A minibinder for integration host factor subunit beta

The starting design is a 94-residue minibinder that lays its first and fourth helices against integration host factor subunit beta from a Lentisphaerota bacterium. All structures and outcomes here are computed predictions, untested by experiment.

Target sequence: MVRPKKTSRPGRRPRAAHATMTRRELAQKIHERLGRLYTANEMLECVQAMIDCMAETMLEGRHIEFRDFGVFEVVERKARLGRNPRKPDELFPIPARRIIKFKIARKLMDQLSPK

Starting design: DDEDEDAKAVARLAEFLLYMFYQFAPPDDKVDEKELESVASEIVSDAKSGNLEKALKKLIDYLGKYESKAAKHAKKMSKRLLRRIRRRRRRRRQ

Computed backbone of the complex, before any changes:
């Protein structure tokens, strides 16, 4: 197997501006809106608690609806047979699994589409 | 003034904490929506009247009726808010 070219450098690429909001950045924005009475770290704990509750809810098979934002929906994919791209003549079982789908609210979708 | 801003902040945070609790409460909590709405109104009214500790004690007591993780998270944050308000009152008296 041919090794990848050794042109990379150790180190981290700068994050592109506006590419991704982290939990910490989200908590900081919420802290700016709500919160002289909590520290920024306390607000981060609140954000983490919300994420934990969302995960627990969806693991129980329940969907999460945020009005005017969207719905996180737990959907089951049925077991089926698949093909290995490296061995296309062989079938292997793909087990049933659950996935999360996000269905955006119409109000938010409309705001994403410039007119 | 700082006291008016604290009252506004307590009211907003109490509503936020109750919203988070209700949003994620499991069906087994059997949250009575009319009771929640009534308690929320009382808490907000107390906060806006400057009775911040009274408002937060009501919030903590209400959440204490439930044993779910959603209730426990909201109660934990409510207790932190109460501790912070008590500290701020002591500083103003000094």
């Amino acid at each position: 197997m041919v090794r990848p070219k050794k042109t990379s450098r150790p180190g981290r690429r700068p994050r592109a501006a506006h590419a991704t909001m982290t939990r910490r950045e989200l908590a900081q924005k919420i802290h700016e809106r709500l919160g002289r009475l909590y520290t920024a770290n306390e607000m981060l704990e609140c954000v983490q608690a919300m994420i934990d509750c969302m995960a627990e809810t969806m693991l129980e098979g329940r969907h999460i609806e945020f009005r005017d934002f969207g719905v996180f929906e737990v959907v089951e994919r049925k077991a089926r047979l698949g093909r290995n791209p490296r061995k296309p003549d062989e079938l292997f079982p793909i087990p049933a699994r659950r996935i999360i789908k996000f269905k955006i609210a119409r109000k938010l979708m409309d705001q994403l589409s410039p007119k | 003034d700082d006291e008016d801003e604290d009252a506004k902040a307590v009211a907003r945070l109490a509503e936020f904490l109750l919203y988070m609790f209700y949003q994620f409460a499991p069906p087994d909590d059997k949250v009575d929506e009319k009771e929640l709405e009534s308690v929320a109104s009382e808490i907000v009214s107390d906060a806006k009247s400057g009775n911040l500790e009274k408002a937060l004690k009501k919030l903590i007591d209400y959440l204490g009726k439930y044993e779910s993780k959603a209730a426990k998270h909201a109660k934990k944050m409510s207790k932190r808010l109460l501790r912070r308000i008590r500290r701020r009152r002591r500083r103003r008296r000094q």

Binder helix 1 runs from the target's R36–Y38 loop to a hydrophobic patch around M50, C53 and F66. Helix 4 meets the same loop and pairs basic side chains with target E42, E45 and E56. Each trial alters the working design, meaning the best so far.

Binder M20 rests on target M50, and K69 forms a salt bridge with target E56. Might M20F/K69R make a weaker binder? No, the prediction is far stronger, and this becomes the working design. F20 spans target A49, M50 and C53, while R69 keeps the bridge and lies against target D52 and C53. Broader packing probably helps, though neither replacement can be credited alone.

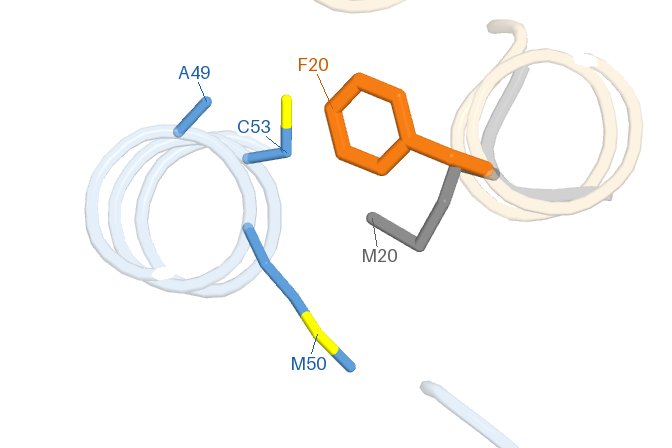
M20F with target A49, M50 and C53, showing the old side chain in gray, the new in orange and target residues in blue. Here and below, any dashes link polar atoms that lie close in one sampled model; the text goes by what most predictions agree on, which may be fewer bonds.

In helix 1, R12 leans on target L34. Would R12P hurt the binder's grip? No, predicted binding holds about steady, and the working design stays. Proline makes no lasting target contact, suggesting that the arginine contributes little.

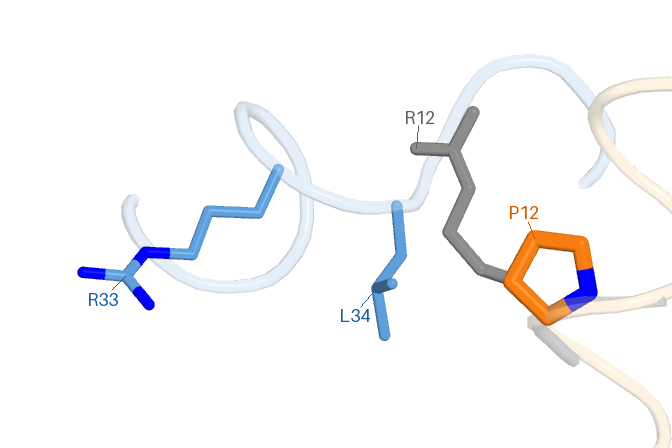
R12P with target R33 and L34.

E5, early in helix 1, lies against target R36. Is it true that E5K would outperform the working design? No, the two roughly tie in predicted binding, so E5 remains. Lysine also rests on R36, so this contact seems indifferent to charge.

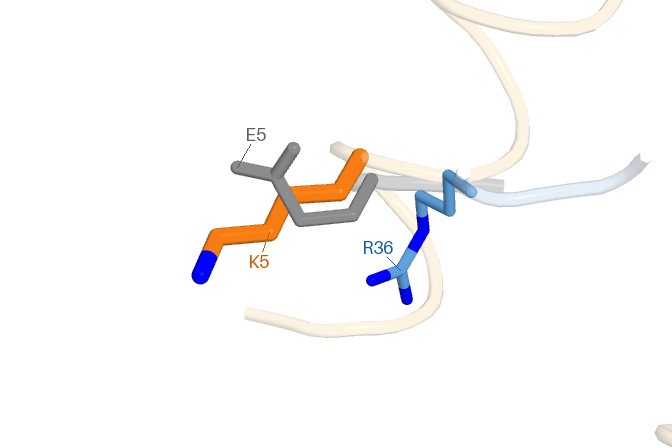
E5K beside target R36.

F24 ends helix 1 among target M50, C53, M54 and F66. Would you expect F24W to loosen the hold? Yes, the modelled hold loosens greatly, and F24 stays. Tryptophan keeps those partners and reaches target I64, but binder F20 loses target C53, and binder E5 and D6 lose target R36. The larger ring may displace the helix.

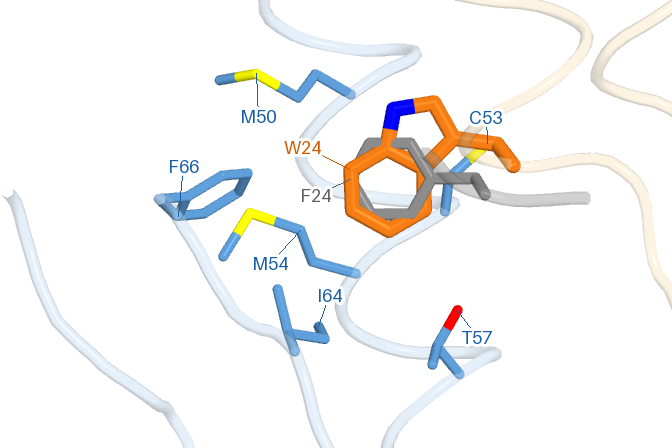
F24W among target M50, C53, M54, I64 and F66.

Does F24L, in that same hydrophobic patch, retain less affinity than the working design? Yes, far less is predicted, and it is dropped. Leucine misses target M54, and binder Q23 and A25 lose hydrogen bonds to target E65 and R62. With both larger and smaller side chains faring badly, the patch appears to fit phenylalanine closely.

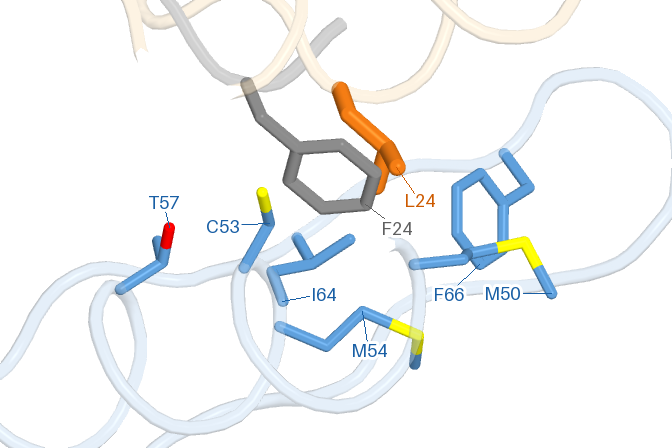
F24L among target M50, C53, M54, I64 and F66.

S78, in helix 4, only grazes target Y38. Could you tell me whether S78P weakens the binder? Yes, it is predicted to be much weaker and is discarded. The variant cannot be placed reliably on the target. Proline may distort this interface helix, or the position may have little room.

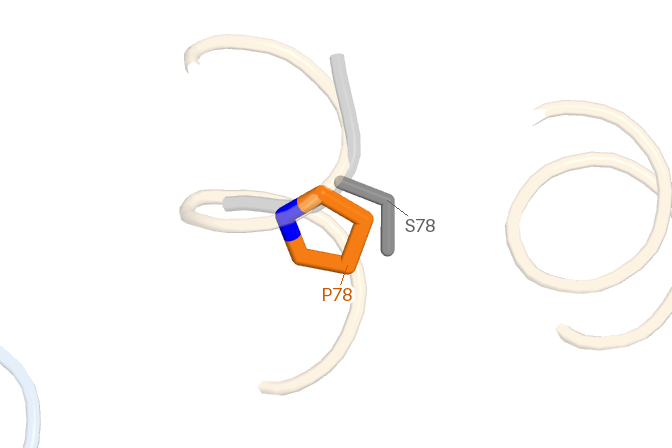
S78P, with no target residue near enough to draw.

Y19, in helix 1, just brushes target F66. Would Y19K hurt the grip? No, it improves the predicted grip and joins the working design. Lysine finds no steady partner, and binder R80 stops resting against target E42, so the contacts do not explain the gain.

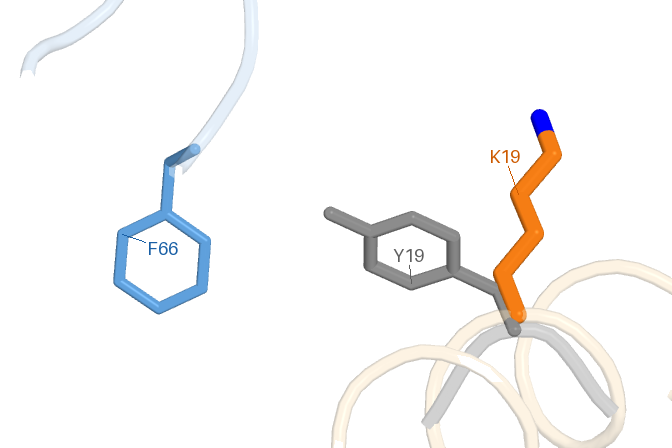
Y19K near target F66.

L13, in helix 1, nestles against target L34 and Y38. True or false: would L13Q outperform the working design? False, it is expected to bind less well, and L13 stays. Glutamine still meets Y38 and hydrogen-bonds to the backbone of L34, but that bond probably fails to repay the cost of putting a polar group in a greasy spot.

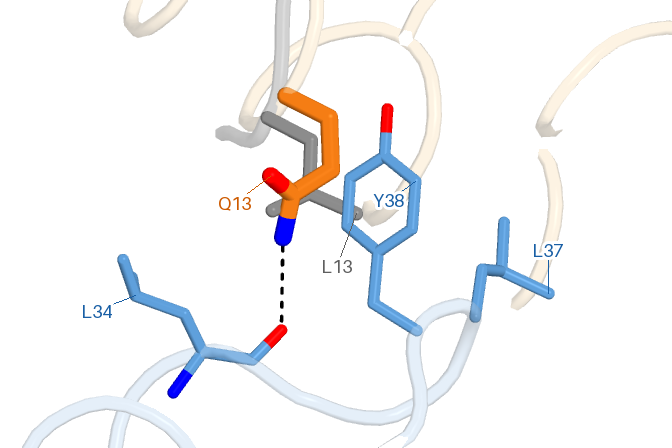
L13Q with target L34, L37 and Y38.

Binder R12 now only skims target R33 and L34. Would you expect R12F to loosen the hold? Yes, the computed hold loosens, so R12 is kept. The ring settles on L34, while binder A9 loses target R36 and binder H73 loses target E45. Since proline was tolerated, the likelier cause is the ring shifting the fit, rather than the loss of arginine.

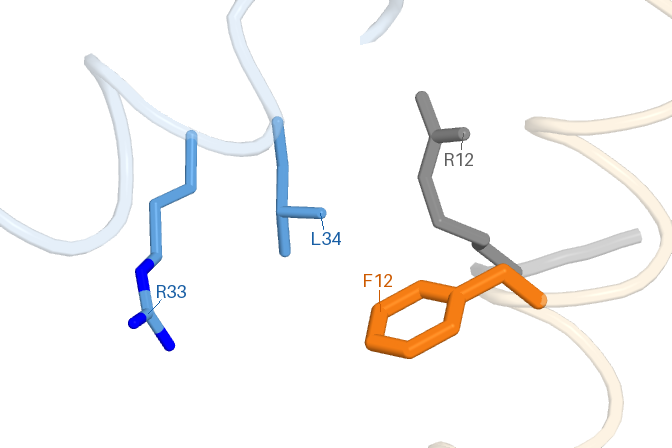
R12F with target R33 and L34.

F16, midway along helix 1, sits against target C46. Does F16L retain less affinity? No, it is predicted to hold more, and it enters the working design. Leucine contacts target L34 instead. A smaller side chain that is still hydrophobic may let the helix seat more comfortably.

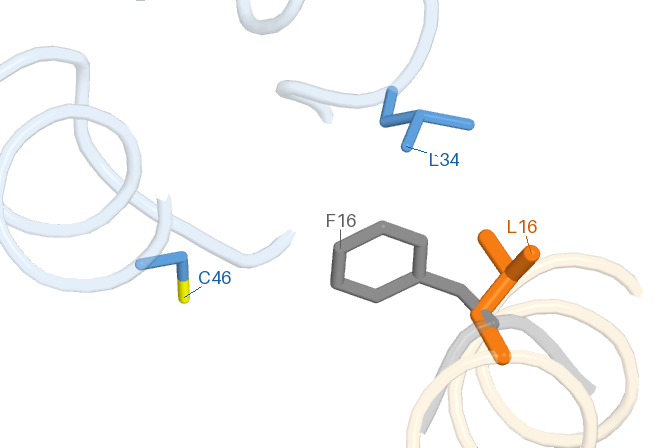
F16L with target L34 and C46.

P26, in the loop after helix 1, has only slight contact with target R62. Might P26Y make a weaker binder? Not weaker, just about equivalent in the prediction, so P26 stays. Tyrosine lies against target E56 and hydrogen-bonds to it, but such a bond may do little more than replace one with water.

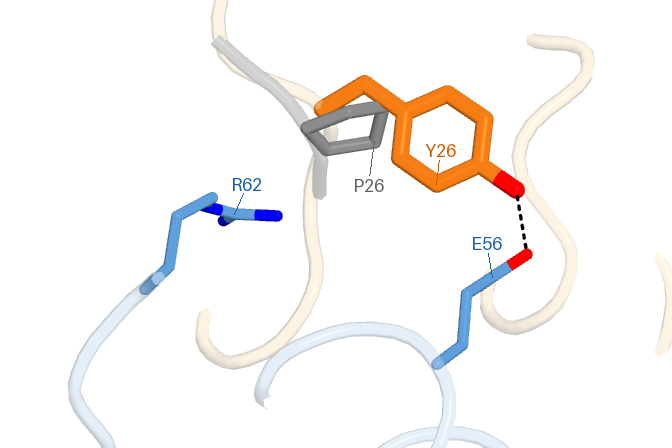
P26Y with target E56 and R62.

In helix 4, A70 and S78 lightly brush target C53 and Y38, respectively. Would A70T/S78M hurt the grip? Yes, it sharply weakens predicted binding, and neither replacement is kept. No dependable bound arrangement emerges. Both side chains grow, so crowding is plausible, as with S78P, but their effects cannot be separated.

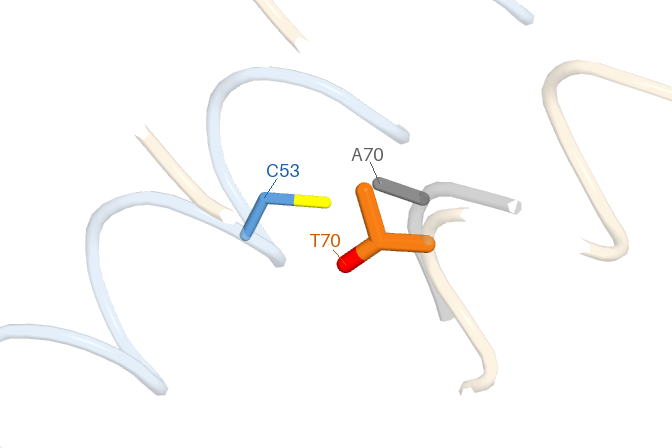
A70T near target C53.

H73, in helix 4, lies across target E45, C46 and A49. Is it true that H73K would outperform the working design? No, its predicted binding falls far short, and H73 stays. Lysine keeps only A49, while binder F20 loses that residue and binder R69 loses target D52 and C53. The compact ring seems to support neighboring packing in a way a flexible chain cannot.

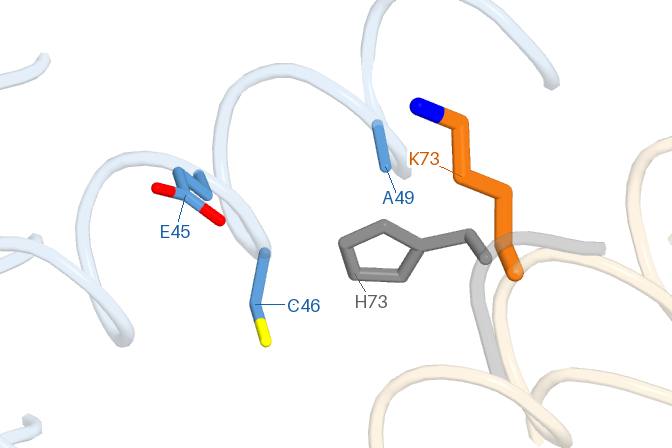
H73K with target E45, C46 and A49.

R88, late in helix 4, rests on target L37 near the like charge of target R36. Would you expect R88Q to loosen the hold? No, the modelled hold is essentially unchanged, and the working design keeps R88. Glutamine removes the repulsion but scarcely reaches L37, so the two effects may cancel.

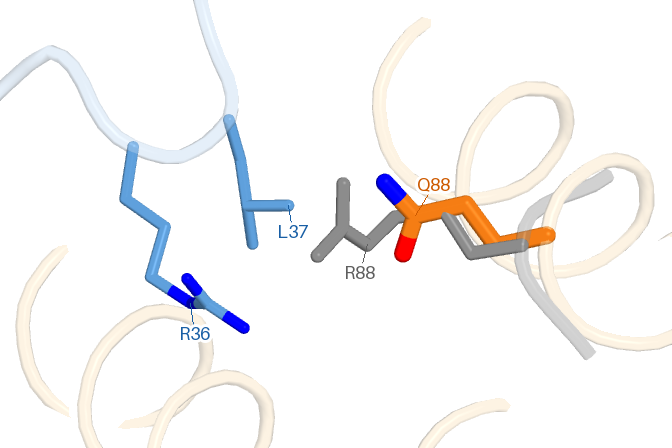
R88Q with target R36 and L37.

Binder F20 covers target A49, M50 and C53. In helix 4, M77 meets target Y38, E42 and C46, and its backbone hydrogen-bonds to Y38. Does F20K/M77I retain less affinity? Yes, far less is predicted, and the pair is dropped. The variant has no trustworthy placement on the target. A charge in the hydrophobic patch, a shorter, branched side chain at 77, or both could be responsible.

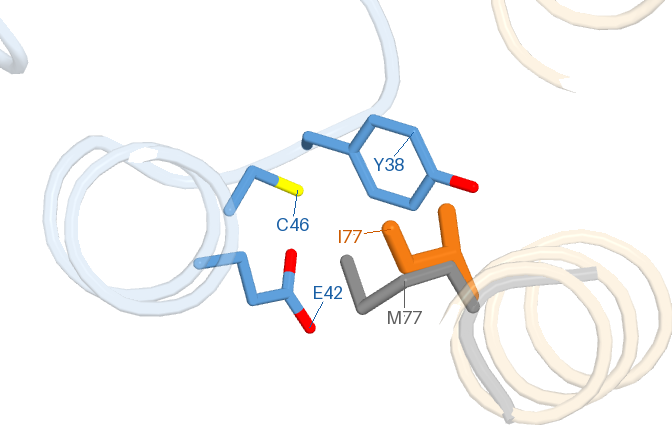
M77I laid onto the earlier design's pose, with target Y38, E42 and C46.

Q23, in helix 1, hydrogen-bonds to the backbone of target E65 and leans on target F66. Binder R69 lies along target D52 and C53 and bridges to E56. Could you tell me whether Q23T/R69N weakens the binder? Yes, predicted binding is weaker, and the working design stands. T23 loses the backbone bond and hardly reaches F66, while N69 offers only a hydrogen bond to E56. Shorter reach probably matters, though either replacement could account for the loss.

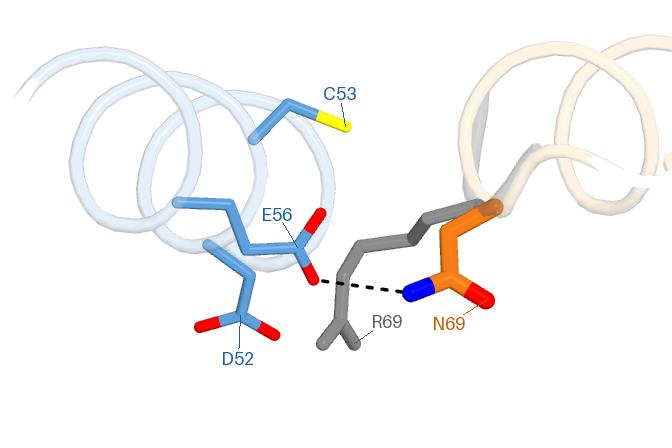
R69N with target D52, C53 and E56.

The best design overall carries F16L/Y19K/M20F/K69R. It is predicted to bind far better than the start, with a confidently modelled interface.

Final design: DDEDEDAKAVARLAELLLKFFYQFAPPDDKVDEKELESVASEIVSDAKSGNLEKALKKLIDYLGKYESRAAKHAKKMSKRLLRRIRRRRRRRRQ

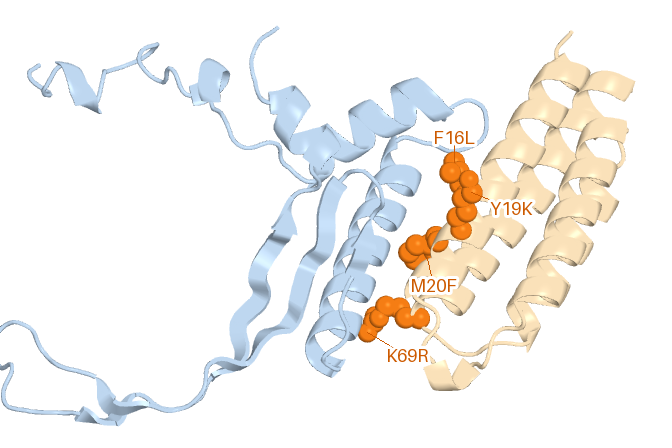
The final complex, with the target in pale blue, the binder in pale orange and side chains that differ from the start as orange spheres.

What does this target want from a binder? The predictions favor a closely fitted hydrophobic face on helix 1: leucines at 13 and 16 against target L34, L37 and Y38, and phenylalanines at 20 and 24 on the patch around target M50. On helix 4 they favor histidine at 73 over target E45, C46 and A49, and arginine at 69 reaching target E56, although the gain from R69 is seen only together with F20. Lysine is preferred to tyrosine at binder position 19, for reasons the contacts leave open.

The modelled interface also uses binder Q23 to reach the target backbone at E65, binder M77, L81 and I85 to cover target L37 and Y38, and matching charges around them. Binder D2 and D6 pair with target R36, and binder K76, R80 and R84 with the target's acidic E42 and E45.

The predictions argue against resizing binder F24 or placing glutamine at 13, phenylalanine at 12, lysine at 73 or proline at 78. On the less certain evidence of paired replacements, they also disfavor enlarging 70 and 78, shortening 23 and 69, and combining a charge at 20 with isoleucine at 77. An added contact alone is a poor guide, and the predictions favor side chains that fit while leaving the central packing in place.